Designing a minibinder for a peptidyl-prolyl cis-trans isomerase

A loop histidine, flanked by an asparagine and a proline, marks the site we are studying. It belongs to our target, a peptidyl-prolyl cis-trans isomerase, which a 73-residue minibinder meets with its strands, its loops and one helix.

Target sequence: MSQPIAADSSVLFHFAIKLEDGSVADSTALQGKPARLRMGDGSLTSSFEQCLLGLREGESKSFTLAPEEAFGLSNPDNIYHLDRAKFGADVEPKVGTIILFDQPNGSELPGIIRAVAGMSVTVDFNHPLAGHTVTFEVEILGVDDEEAVH

Starting binder: RLDPERILIIEELIKDADDVEAYYDEDLDIYAIKLRRNGNTYWFLFYKDGTYSAYVKDDDGKFRVALLFFEVQ

This is the structural model for those sequences.
């Protein structure tokens, strides 16, 4: 009988994070190997960890998380509307593209192009998934299996 | 401000990284750590609500986002 995942378990699993339109934002399939999580180590927020509690080796589950439970709300103050002319001839702003932006303090920050509408380009500096409901899909491969080996 | 338990994997990456640079953007309220490791450039961005993300630029100049950053095996 496999052990259920507890608050201090070591978990080996596959996962995917999917957006509302079904697109995959991240997954272990893209990495080609499973992930190992120590429950409580800060890799996941408590909402994501709550999804895993009680699951056993061999179980697969899917969870829908509202933005407040996932990657937070979008802050509209971190969304900028820039003139297309500011992007230079060798930069093509396309929706979904990550572009580095020079900041007044001389540093660079990546921003995501969210919209191009005529001469207006919308750039988002929030968390990439802020404001999104996500689907967290998991397949549990092992629970506390490394404790027996040590 | 940062929760060490929430950034353990990032601390491990910093240990072996080159060109580590940390800065705070007051307008966006984002704390950023930029580093190079194994031919990649990383931007770890820490947001006001305690979440974080990573942008990764490879040697070819292509970007991707790492949302749940686990190292396995």

All the structures and binding effects here are computed rather than measured, so they may be mistaken. Each variant mutates the current lead, the best binder so far.

Does the variant with D25F, S53Q and L67M hold the target more tightly?

Result: Seemingly not; its predicted grip loosens greatly. In the lead, strand residue D25 rests on target L109, strand residue S53 on target H127 (our histidine) and P128, and loop residue L67 on target A25, D26 and L129. The variant cannot be placed reliably, so its contacts cannot tell us why.

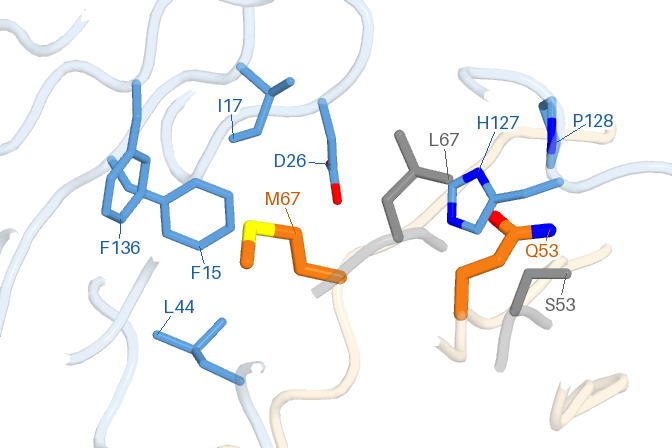
L67M and S53Q near target D26, H127 and P128, with old side chains gray, new ones orange and target residues blue. Each close-up shows one of several predicted models, with close polar atoms joined by dashes; the description keeps to bonds found in a majority of the models.

Does a variant carrying I30E, V65N and L67K bind better or worse than the current lead?

Result: Worse; predicted binding drops. Three hydrophobic side chains, which touched target F125, P128 and L129 respectively, become polar or charged. Lost nonpolar packing is a plausible cause, though no dependable structure emerges.

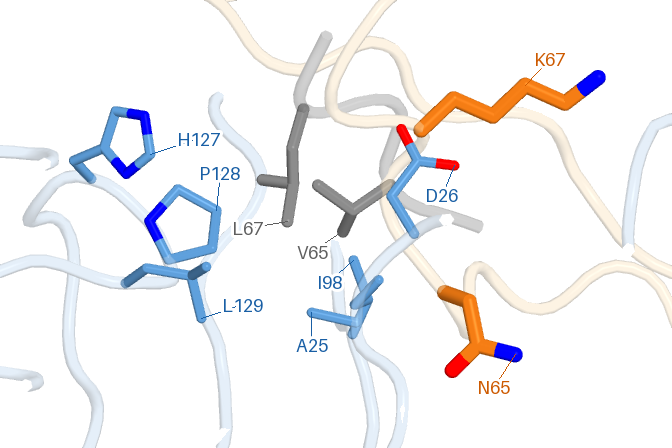
L67K and V65N, overlaid on the earlier pose, near target A25, P128 and L129.

Do I30M, A32S and Y55E weaken or strengthen the grip?

Result: They weaken it sharply in the prediction. Binder I30 touched target F125, while binder A32 only grazed target L109. Binder Y55, on strand 4, lay against target I98, P110, I112 and P128. A glutamate probably suits that greasy patch poorly, but the variant's placement is uncertain.

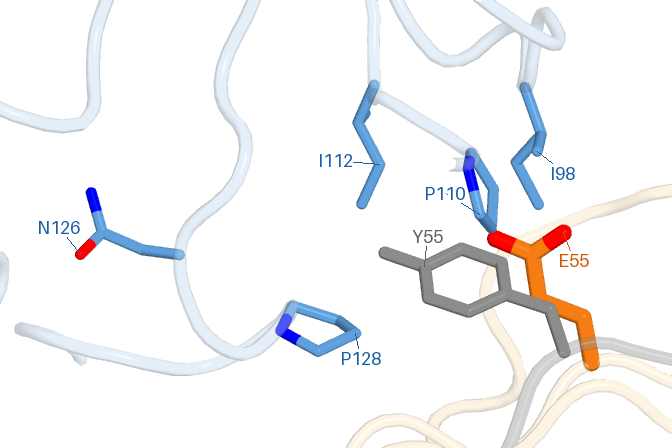
Y55E, overlaid on the earlier pose, near target I98, P110 and P128.

Would Y23Q, D25Y and A32Y make a stronger or weaker candidate?

Result: Neither; it is predicted to be about equivalent. Binder Q23 gives up the tyrosine's contacts with target S107 through L109 and hydrogen-bonds to target N105. Binder Y32 takes over those contacts, including the hydrogen bond to the target's E108 backbone, and binder Y25 bonds to target S107. The new rings may compensate for the lost one. We keep the starting design.

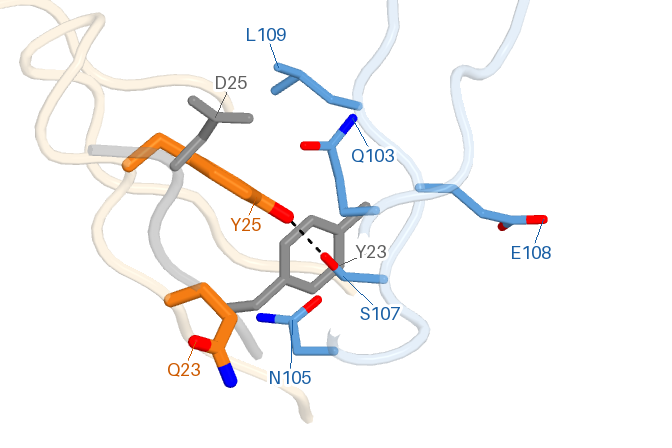
D25Y and Y23Q beside target Q103, N105, S107 and L109.

Is binding lost with A66R and F70M?

Result: No, predicted binding is gained. In the binder's last loop, M70 keeps the phenylalanine's contacts with target F13, F15, A35, L37 and L44, dropping target S43. A flexible chain may settle more easily there. Binder position 66 only brushes the target before and after, but we cannot separate the two effects. Both mutations carry forward.

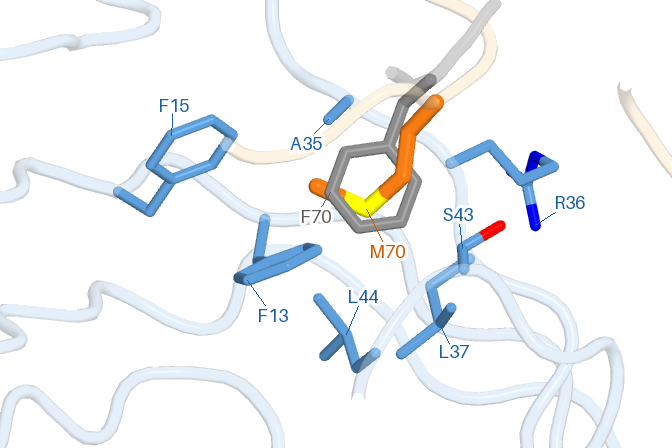
F70M among target F13, F15, A35, L37 and L44.

Does the variant with Y24I, K57A and F63Q hold on more tightly?

Result: Seemingly not; its computed grip is far looser. Binder Y24 and K57 hardly reached the target, whereas binder F63, on strand 5, covered target I98 and L100. Losing that cover may matter, though there is no trustworthy structure to check.

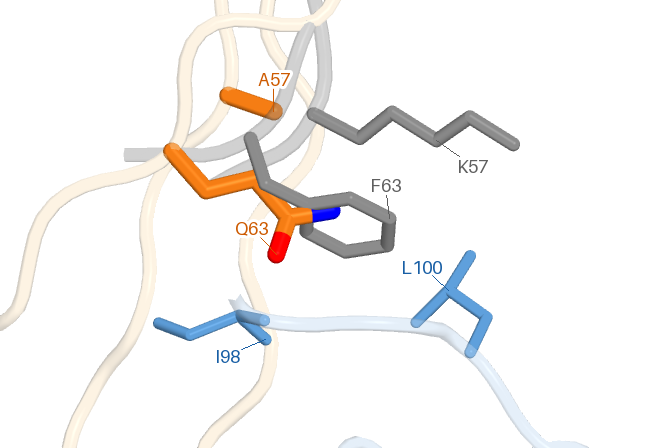
F63Q and K57A beside target I98 and L100.

With R6S, Y23S and Y47L, is binding better or worse?

Result: Worse; modelled binding drops. Binder S23 hydrogen-bonds to target S107 but lacks the tyrosine's packing and its bond to the target's E108 backbone. On strand 3, binder L47 loses the old ring's contacts with target N126 and H127. Binder R6 was marginal, so the missing rings are the likelier causes.

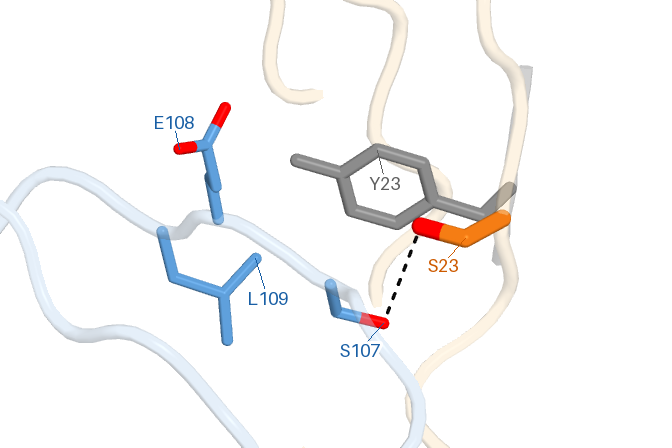
Y23S beside target S107, E108 and L109.

Do L8G, Y55S and R66K strengthen the grip or weaken it?

Result: They are predicted to weaken it greatly, leaving no reliable bound arrangement. Binder L8 touched target D41 from the helix, which glycine could destabilize. Serine at binder position 55 is probably too small to span target I98, P110 and P128. R66K keeps the charge at a glancing contact.

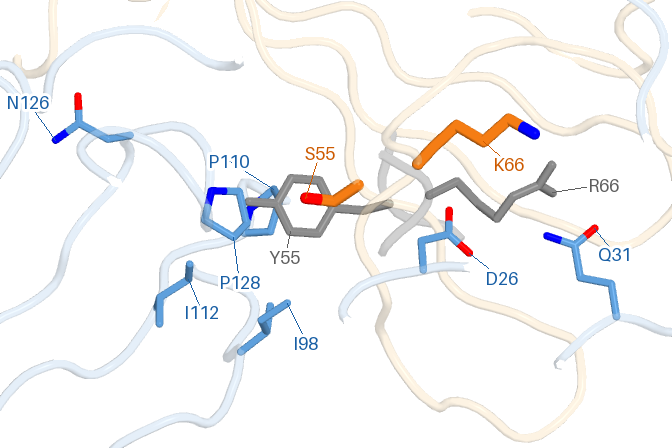
Y55S and R66K with target D26, Q31, I98, P110 and P128.

Would L8F and F63K give a stronger or weaker candidate?

Result: Neither; expected binding is about the same. Binder F8 retains the contacts with target D41, and binder K63 still lies on target I98 and L100. Lysine's long hydrocarbon stem may stand in for the ring. The current lead stays.

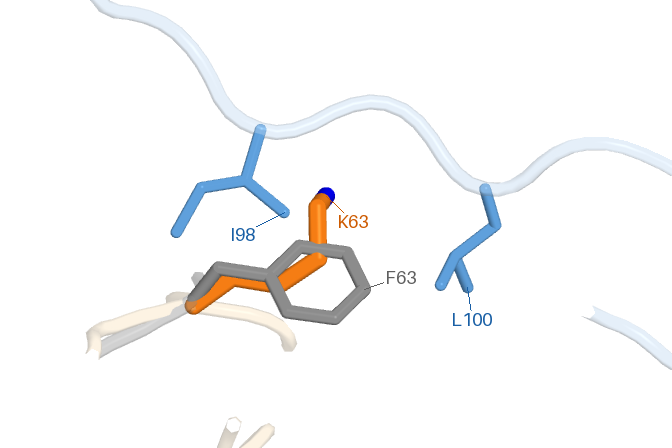
F63K beside target I98 and L100.

Is binding lost with E5I, Y55F and L67F?

Result: No, the prediction improves. Binder F55 still meets target I98, P110 and P128, suggesting that the hydroxyl is dispensable. Binder F67 trades packing against target I17 and D26 for target H127 and P128, where a flat ring may fit well. Binder I5 makes no lasting contact. All three mutations join the current lead.

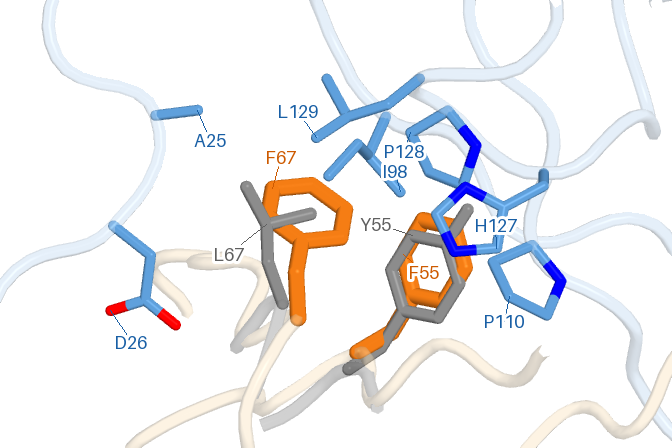
L67F and Y55F near target A25, I98, P110, H127 and P128.

Does the variant with S53A, M70Y and V72P hold on more tightly?

Result: Seemingly yes, by prediction. Binder A53 stays against target H127 and P128 without serine's hydroxyl. Binder Y70 keeps target F15 but shifts from methionine's other partners toward target T28, Q31 and A35, hydrogen-bonding to the glutamine. Binder P72 touches target K33 instead of Q31 and may stiffen the loop. We keep all three.

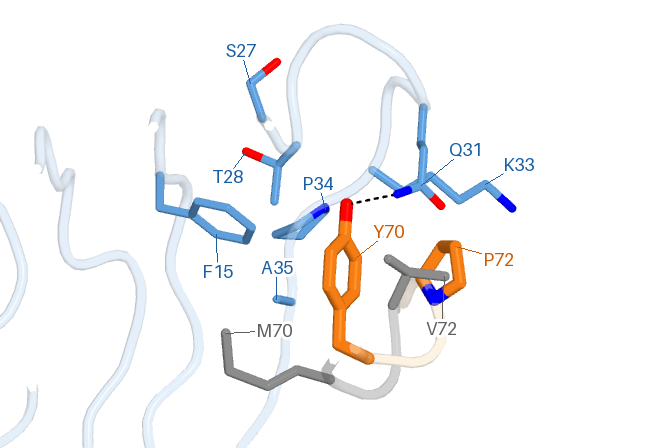
M70Y and V72P near target F15, T28, Q31, K33 and A35.

Does the variant with R6Q, E12R and F69Y bind the target better or worse than the current lead?

Result: Better; computed binding improves. On the binder's helix, E12 had no stable partner. Its replacement, R12, forms a salt bridge with target D41 and hydrogen bonds to that residue's backbone and to target S43. Complementary charge is a likely explanation, since the other two positions scarcely engage, though it is not tested alone. All three carry forward.

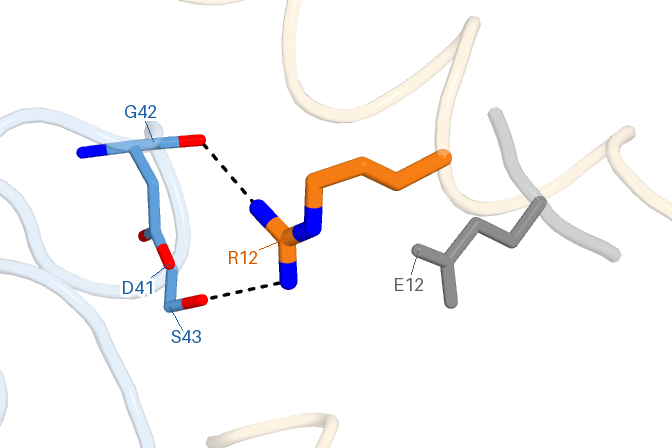
E12R beside target D41, G42 and S43.

Do T51S, Y52Q and L68Y weaken or strengthen the grip?

Result: They weaken the modelled grip substantially. Binder L68 nestled among target F15, L37, S43 and L44. Tyrosine loses target L37 and the backbone hydrogen bond to target D26, perhaps because it is too bulky. On strand 4, binder S51 also withdraws from target F71, and binder Q52 loses target S43.

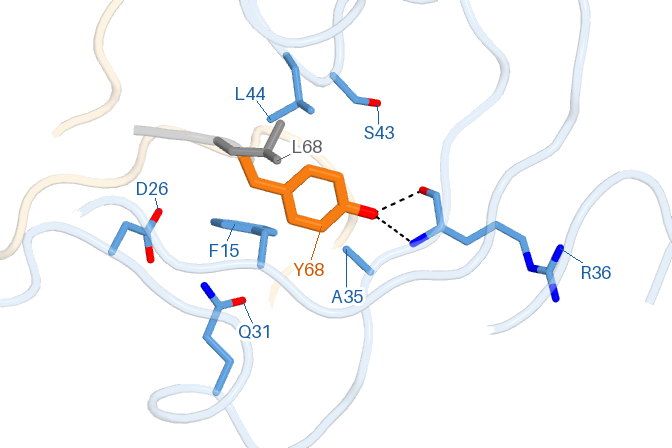
L68Y among target F15, D26, A35, S43 and L44.

Would R12I, D25L and F63Q make a stronger or weaker candidate?

Result: Much weaker, the prediction suggests. Binder I12 loses all of arginine's links to target D41 and S43. Binder Q63 exchanges nonpolar packing for a hydrogen bond to the target's I98 backbone, while binder L25 still touches target L109. Either loss could contribute.

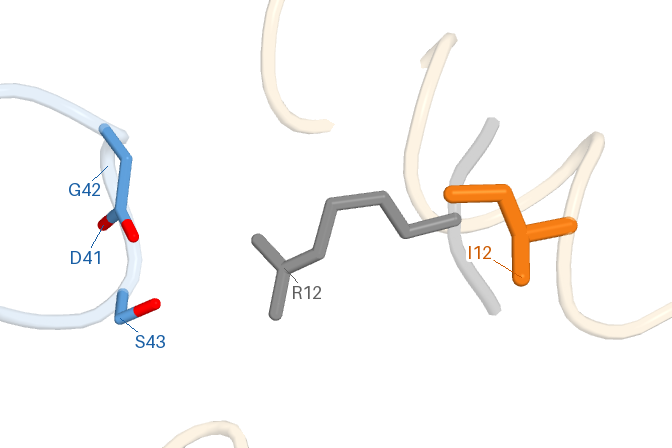
R12I beside target D41, G42 and S43.

Is binding lost with L8I, L68R and Y69F?

Result: Yes, predicted binding declines steeply. Binder R68 loses target L37, S43 and L44, along with the backbone bond to target D26. A charge probably fits this largely hydrophobic pocket badly. Binder positions 8 and 69 remain peripheral.

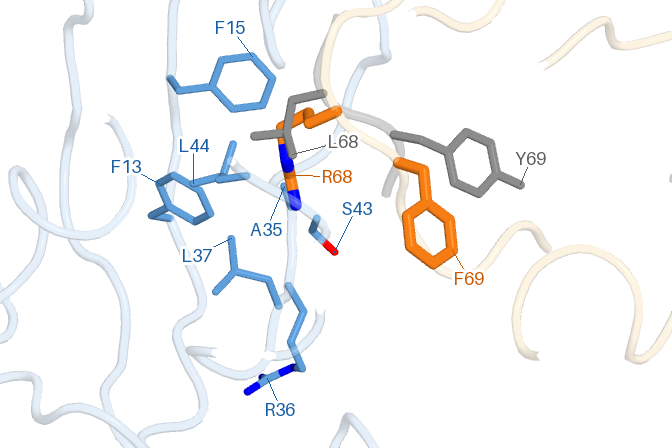
L68R and Y69F near target F15, A35, L37, S43 and L44.

Does the variant with F55L, Y69F and Y70I hold on more tightly?

Result: Seemingly not; its expected grip loosens greatly. Binder L55 no longer reaches target P128, and binder I70 leaves target F15, T28 and A35 for target S43. Binder position 69 had little contact to lose, so the shorter reach at the other two may be responsible.

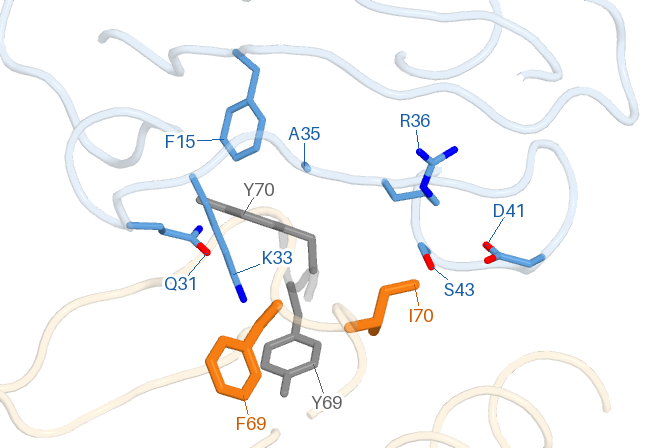
Y70I and Y69F near target F15, A35 and S43.

The best design overall is therefore the one completed by R6Q, E12R and F69Y, and it is predicted to bind far better than the start. It also carries E5I, S53A, Y55F, A66R, L67F, F70Y (by way of methionine) and V72P.

Final binder: RLDPIQILIIERLIKDADDVEAYYDEDLDIYAIKLRRNGNTYWFLFYKDGTYAAFVKDDDGKFRVRFLYYEPQ

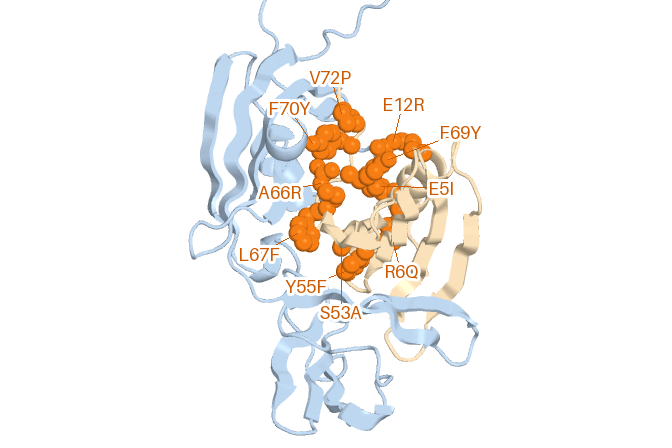
The whole final complex, with the target pale blue, the binder pale orange and side chains that differ from the start as orange spheres.

So what does this target want? Because the mutations came in groups, each preference is an inference. The predictions favor nonpolar packing around target H127 and P128, supplied by a small binder residue at 53 and aromatic rings at 47, 55 and 67. Beside target F15, they favor leucine at binder position 68, with its backbone bonded to target D26, and a long or aromatic side chain at binder position 70, such as methionine or tyrosine.

Farther out, they favor binder R12 facing target D41, a binder tyrosine at 23 or 32 along the target's E108 backbone, and phenylalanine or lysine at binder position 63 to cover target I98 and L100. In the binder, they argue against tyrosine or arginine at 68, glutamine at 63, isoleucine at 12 or 70, and giving up the ring at 55.